# Fitting a minibinder to a Pseudomonas LytTR family protein

A tyrosine stands out from one strand of this site, offering a broad ring for a binder to lean on. It belongs to the target, a LytTR family transcriptional regulator DNA-binding domain-containing protein from Pseudomonas. Nothing here was measured: all structures and effects are computed predictions.

Target sequence: MELHRYSKNHRLKPEQVEASEFIIFWAEHKFVCGLDADGVEWLLVDGHTLKEILANTLGFVRIHRRMIVKVDAIDHLVARTPPGGSRETYCMVGERELQISRQCRSGVKAQYRLSVSTRRATTEKPA

Starting 79-residue minibinder: GVLEILENWDEEHEFYARAALMSGTFKNGGVGADRDAVVRDAADDFADPFEVELSPSDREALEAKLRELLPEVLEAMAQ

Computed backbone of the complex, before any changes:
Amino acid sequence: MELHRYSKNHRLKPEQVEASEFIIFWAEHKFVCGLDADGVEWLLVDGHTLKEILANTLGFVRIHRRMIVKVDAIDHLVARTPPGGSRETYCMVGERELQISRQCRSGVKAQYRLSVSTRRATTEKPA
Amino acid sequence: GVLEILENWDEEHEFYARAALMSGTFKNGGVGADRDAVVRDAADDFADPFEVELSPSDREALEAKLRELLPEVLEAMAQ
Repeated sequence: MELHRYSKNHRLKPEQVEASEFIIFWAEHKFVCGLDADGVEWLLVDGHTLKEILANTLGFVRIHRRMIVKVDAIDHLVARTPPGGSRETYCMVGERELQISRQCRSGVKAQYRLSVSTRRATTEKPA
Repeated sequence: GVLEILENWDEEHEFYARAALMSGTFKNGGVGADRDAVVRDAADDFADPFEVELSPSDREALEAKLRELLPEVLEAMAQ
């Protein structure tokens, strides 16, 4: 999926980029933002929704209502139960700890496990 | 409100105004789009990050500012 990104640090023209160059997308007001693999934040100016990006880009999973994450960018999952509270689940993406909504938890776990299993299968028999 | 934003127009206002105009242009078919439609859509998108309500007079004032910026934005998109 081709996207047009606009720099918060550069006010020139939008850049055409593939959606796969991002590791996180999130909704901010009526805009969608993206984080690239170098940790740079961008505003997307196409007017696409997270739902549209998710439907047209492989390898992303919704972690909550306003955020989707590249599955292969998830290092691991963390679960905590605070005293007197409910279980909370997070995905670790780089140094970011991103909370996964209750409704998205099973889907994220399933996609993460498949990704890890595929990584192990491809590394056991290097050519 | 809108009049305060216009009187105190800063770099953040400019960034979101340009982004809103680009998005309005893409949604309406690219650089040949109907400029009235682009400006109308951009006003709604701009109002959201700054949490302003668009009365008819506030909308008119904001759209006038956005229309003023649009030629420069279209030129940048064409490069």

At the start, the binder's helix 2 surrounded that tyrosine, Tyr6, and also covered the target's Pro14, Phe31, Leu43 and Val45. Helix 3 met the target's His29 and Lys30. Each round changed the working design, meaning the best so far, and was compared with it.

## Round 1: K27E

The K27E variant was predicted to bind less avidly than the working design. On helix 2, Lys27 had grazed the target's Asp46 and Gly47, whereas glutamate rested on Gly47 alone. Placing a negative charge near the target's aspartate may have been the cost.

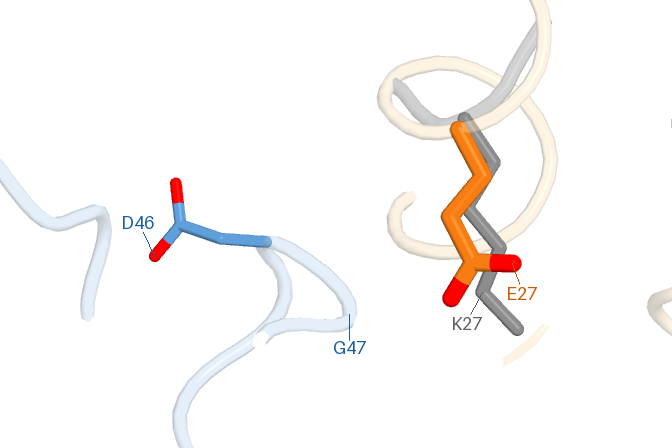
K27E beside the target's Asp46 and Gly47, with the old side chain gray, the new one orange and target residues blue. Only one of the repeated predictions is pictured each time, with dashes for its possible hydrogen bonds; the discussion ignores those that don't recur across predictions.

## Round 2: R18H/D48S/P49I

The modelled interface of R18H/D48S/P49I was worse than the working design's. In helix 2, position 18 left the target's Tyr6 for Leu12. In helix 3, Ser48 still touched the target's Lys30 but lacked aspartate's hydrogen bond to its backbone and contact with His29. Position 49 traded the target's His29 for Phe31. With so much rearranged, no single change could be blamed.

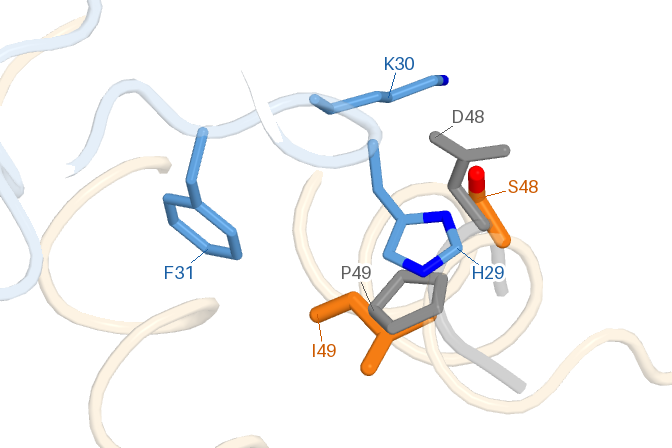
D48S and P49I with the target's His29, Lys30 and Phe31.

## Round 3: M22N/S23K/F26M

M22N/S23K/F26M likely disfavored complex formation strongly. Along helix 2, position 22 lost the target's Tyr6, and position 26 lost its Pro14 and Asp46. Lys23 reached further than serine, hydrogen bonding to the backbone of the target's Lys30, but this apparently could not make up for thinner nonpolar packing.

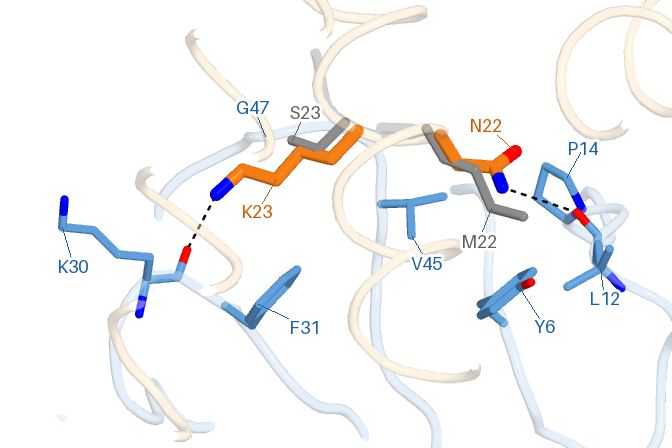
M22N and S23K among the target's Tyr6, Pro14, Lys30, Phe31 and Val45.

## Round 4: M22I/S23Y

As far as predicted binding went, M22I/S23Y was detrimental. Ile22 kept methionine's target partners, Tyr6, Pro14 and Val45. Where Ser23 had touched only the target's Val45, tyrosine also met Phe31, Asp46 and Gly47. The binder's Ala19 lost the target's Phe31, so the large ring may have disturbed how helix 2 sat.

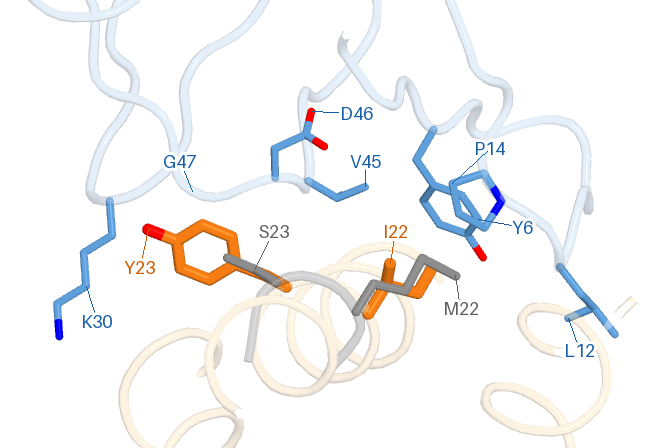
M22I and S23Y near the target's Tyr6, Pro14, Val45, Asp46 and Gly47.

## Round 5: A19P/K27Q/A76L

The A19P/K27Q/A76L variant was likely to bind far less avidly than the working design. It could not be placed reliably on the target, leaving its contacts unknown. Ala19 had nestled against the target's Tyr6 and Phe31, while Lys27 and helix 4's Ala76 were peripheral. Proline interrupts helical hydrogen bonding, making it a plausible but unproven culprit.

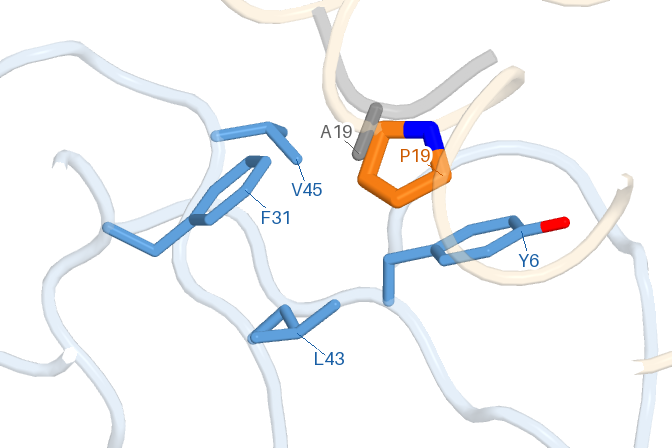
A19P with the target's Tyr6, Phe31, Leu43 and Val45.

## Round 6: F15Y/P49L

F15Y/P49L gave a better predicted interface and became the working design. On helix 2, Tyr15 kept phenylalanine's contacts with the target's Tyr6, Lys8 and Leu43, though not Ser7. Leu49 lay against the target's His29, as proline had. The binder's Tyr16 shifted from the target's Phe31 to Leu43, and its Ser23 gained a backbone hydrogen bond to the target's Val45.

A hydroxyl could suit the polar loop near position 15, and leucine might steady helix 3, but neither change was tested alone.

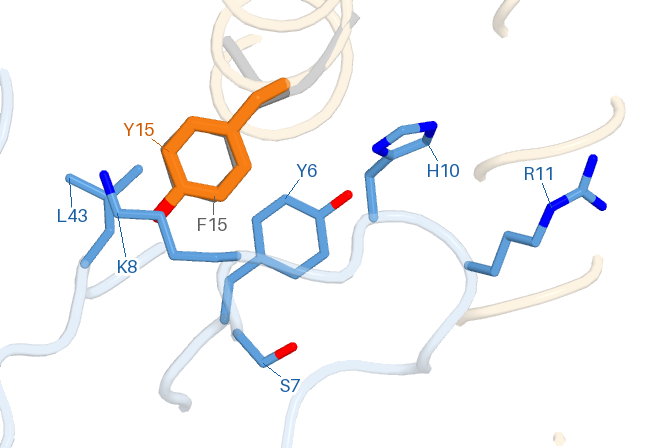
F15Y beside the target's Tyr6, Ser7, Lys8 and Leu43.

## Round 7: L49I

L49I was expected to disfavor complex formation sharply. Isoleucine kept the target's His29 and added Phe31, but the neighboring binder residue, Asp48, swapped a hydrogen bond to His29 for one to the backbone of the target's Lys30. Branching close to the backbone may fit this spot poorly, consistent with Ile49 in round 2.

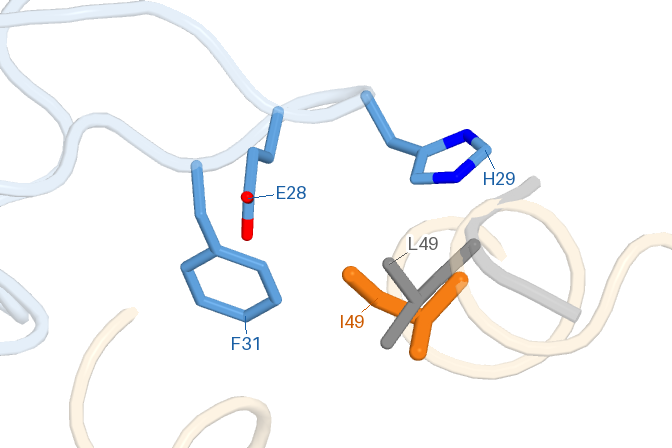
L49I with the target's Glu28, His29 and Phe31.

## Round 8: F26Y/L49F/E51D

For modelled binding, F26Y/L49F/E51D was neutral, and it was not kept. Tyr26 preserved packing against the target's His4, Val45 and Asp46. Phe49 added the target's Phe31 to His29, while the shorter Asp51, in a binder loop, only brushed His29. Unless the changes offset one another, reaching Phe31 was not itself isoleucine's problem in round 7.

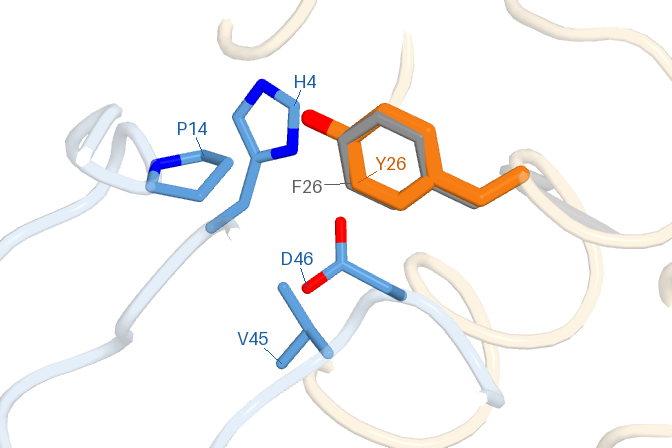
F26Y against the target's His4, Pro14, Val45 and Asp46.

## Round 9: D48N/A76P

The D48N/A76P variant was predicted to bind much less avidly than the working design. Asp48 had hydrogen bonded to the target's His29 through both backbone and side chain, and packed against His29 and Lys30. Neutral asparagine retained only hydrogen bonding to His29. Pro76 pressed on the target's Leu12 and Lys13, and the binder's Gln79 lost its backbone hydrogen bond to Lys13. Either the missing charge or a distorted helix 4 could have been responsible.

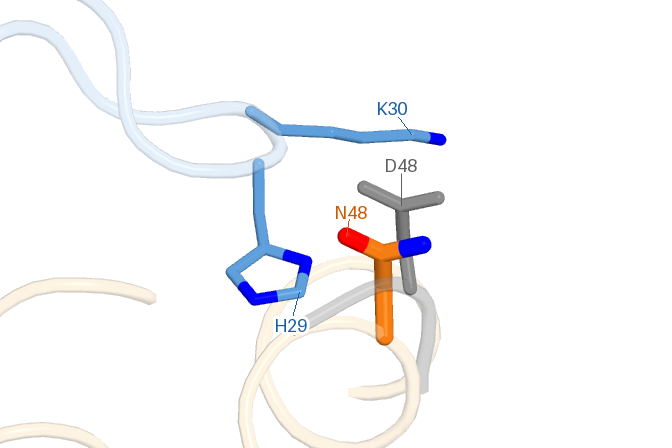
D48N beside the target's His29 and Lys30.

## Round 10: F26M

The computed interface of F26M was far worse than the working design's. Methionine touched the same target residues, His4, Val45 and Asp46, although the binder's Ser23 lost its backbone hydrogen bond to the target. A flat, rigid ring probably covered this patch better than a flexible chain, which may also help explain round 3.

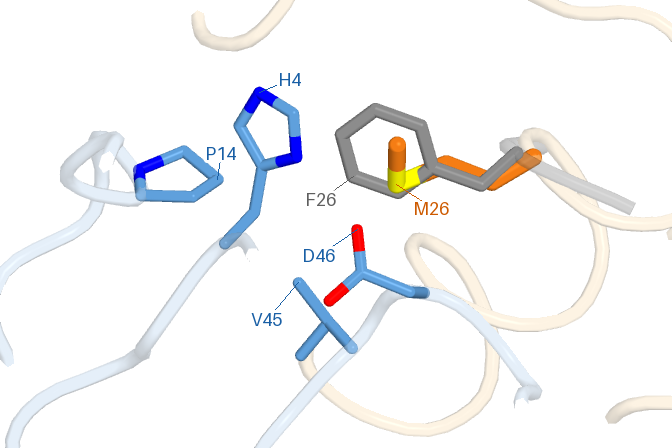
F26M against the target's His4, Pro14, Val45 and Asp46.

## Round 11: A19L/A20Q/E72R

A19L/A20Q/E72R likely worked heavily against complex formation. No dependable bound arrangement emerged. Previously, the binder's Ala20 had skimmed the target's Phe31, and Glu72 on helix 4 had skimmed the target's Arg11, where another arginine could be repelled. As in round 5, Ala19 had been replaced, hinting that the space by the target's Tyr6 and Phe31 suited only a small residue.

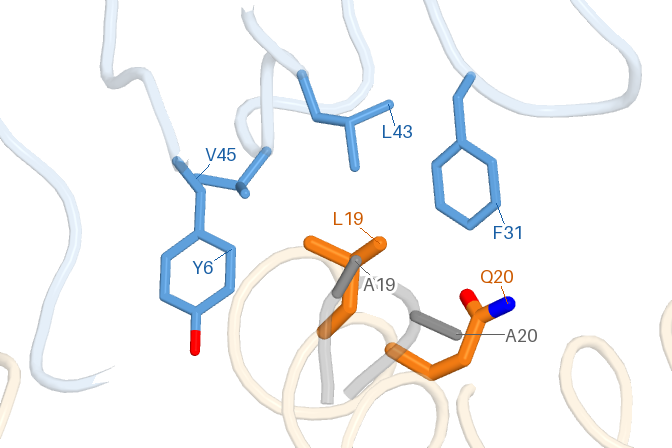
A19L and A20Q with the target's Tyr6, Phe31, Leu43 and Val45.

## Round 12: E51Q

In terms of expected binding, E51Q was detrimental. Glutamine lay against the target's His29 just as glutamate had, so contacts did not explain the result. Negative charge may matter near this histidine, which would fit the tolerance of Asp51 in round 8.

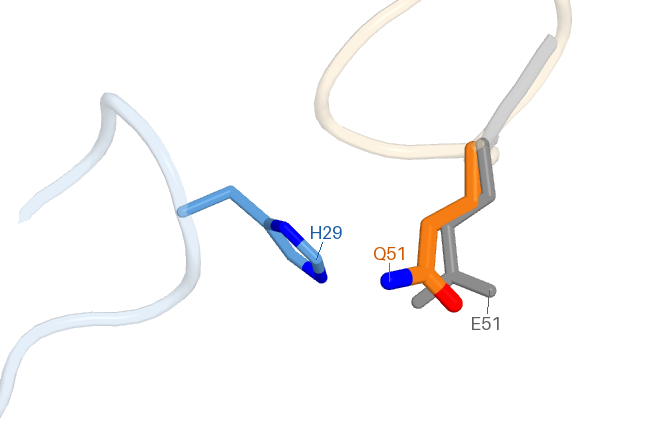
E51Q beside the target's His29.

## Round 13: A20I/F26Y/D45L

The A20I/F26Y/D45L variant was likely to bind far less avidly than the working design. Ile20 settled onto the target's Phe31, and Tyr26 lost the target's Asp46. On helix 3, Leu45 kept the target's Lys30 but not Phe31, while the binder's Asp48 lost its hydrogen bonds to the target's His29. Since round 8 had tolerated Tyr26, suspicion fell on bulk at position 20 or the lost acid beside Lys30.

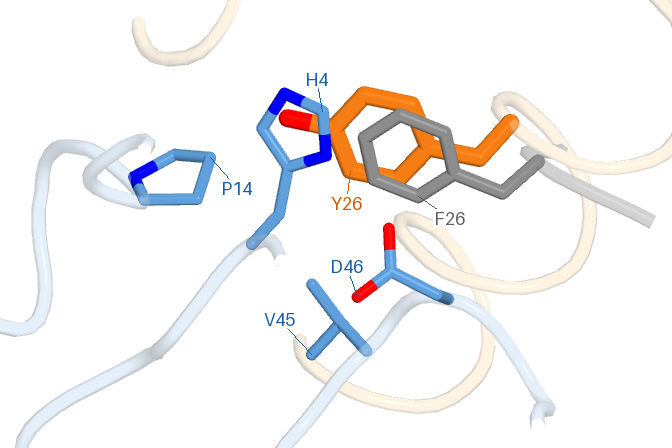
F26Y with the target's His4, Pro14, Val45 and Asp46.

## Round 14: M22I

M22I improved the predicted interface and joined the working design. Isoleucine met the same target residues, Tyr6, Pro14 and Val45, perhaps fitting this nonpolar patch with less flexibility to give up. The binder's Glu11 gained a hydrogen bond to the target's His10, and its Tyr15 also reached that histidine.

The binder's Ser23 lost its backbone hydrogen bond, so that bond was apparently dispensable. The result also pointed to S23Y as the liability in round 4, although the background differed.

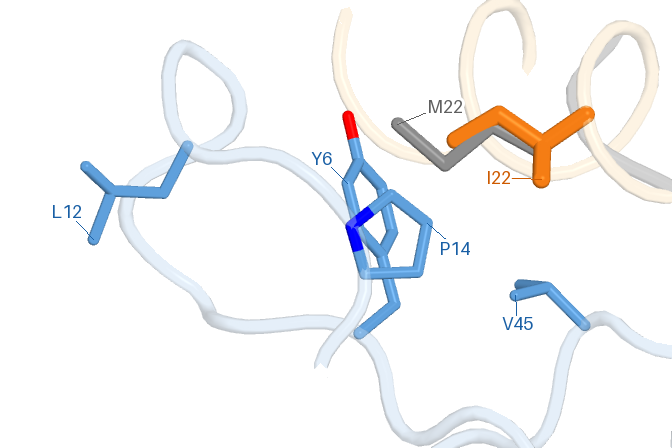
M22I among the target's Tyr6, Leu12, Pro14 and Val45.

## Round 15: S57A

S57A likely left complex formation unaffected and was not adopted. Neither serine nor alanine at this helix 4 position made lasting contact with the target.

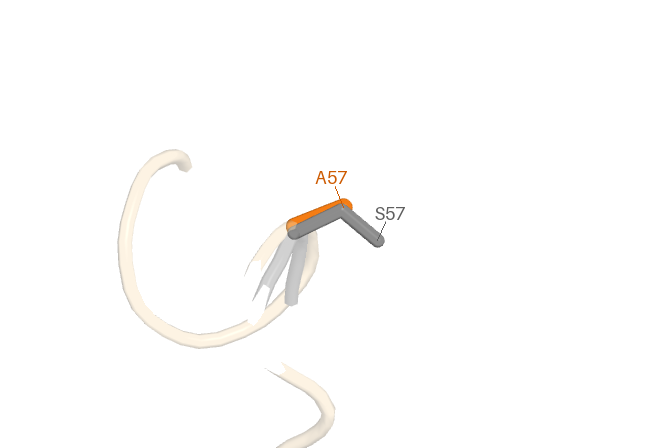
S57A, with no target residue close enough to draw.

## Round 16: V31I/D41N/D44E

As far as modelled binding went, V31I/D41N/D44E was beneficial, and all three changes were carried forward. The binder's loop position 31 and helix 3 positions 41 and 44 had no persistent target contact before or after. Contacts therefore offered no explanation, though an effect on the binder's own fold was possible.

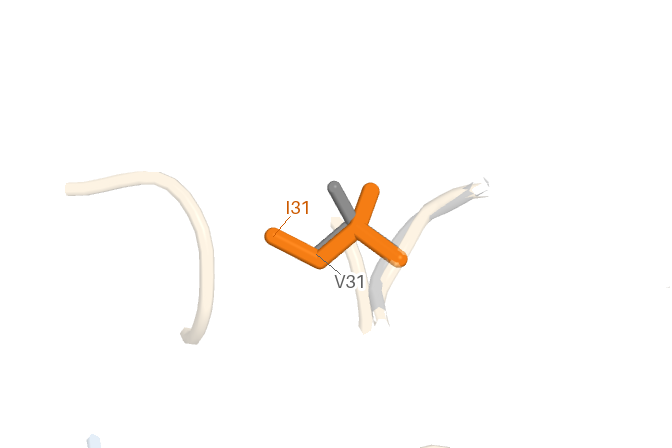
V31I, with no target residue close enough to draw.

## Round 17: R18L

The R18L variant was predicted to bind much less avidly than the working design. Arg18 had lain against the target's Tyr6 and His10, despite the like charge of the target's Arg11 nearby. Leucine touched the target's Leu12 instead, and the binder's Glu11 and Glu14 both lost His10. Histidine had made the same move to Leu12 in round 2, suggesting that arginine's reach and flat charged tip suited the target's rings.

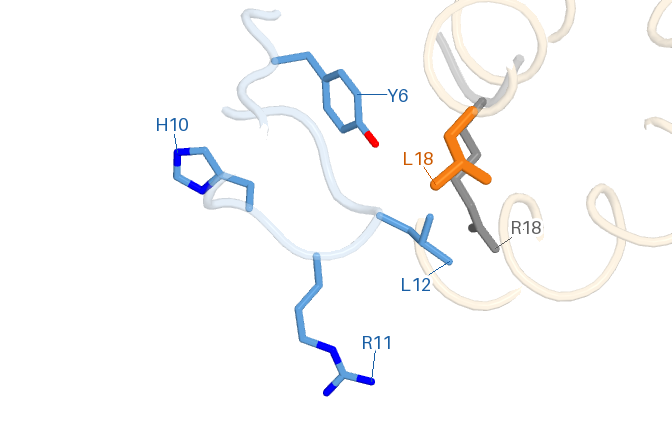
R18L near the target's Tyr6, His10, Arg11 and Leu12.

## The resulting design

The best design came from round 16 and carried F15Y/M22I/V31I/D41N/D44E/P49L. It was predicted to bind far better than the start, with a confidently modelled interface.

Final sequence: GVLEILENWDEEHEYYARAALISGTFKNGGIGADRDAVVRNAAEDFADLFEVELSPSDREALEAKLRELLPEVLEAMAQ

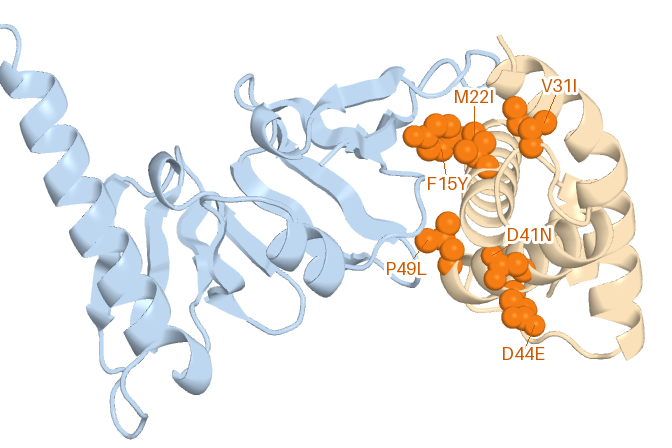
The final complex, with the target pale blue, the binder pale orange and side chains that differ from the start as orange spheres.

## What this target wants

The predictions favored a helix 2 fitted closely around the target's Tyr6. On the binder, that meant an aromatic at 15, arginine at 18, a small alanine at 19, nonpolar isoleucine at 22 and an aromatic ring at 26. Tyr15 also hydrogen bonded to the backbone of the target's Tyr6 in the final model.

Facing the target's His29 and Lys30, they favored acidic binder residues at 45, 48 and 51, with leucine or possibly phenylalanine at 49. Of those acids, only position 51 was tested alone.

The clearest things to avoid in the binder were leucine at 18, methionine at 26, glutamate at 27, isoleucine at 49 and glutamine at 51. Bulk at 19, 20 or 23 and new helical prolines also looked unfavorable, though only in combinations. Overall, the predictions favored matching shape and charge over simply touching more of the target.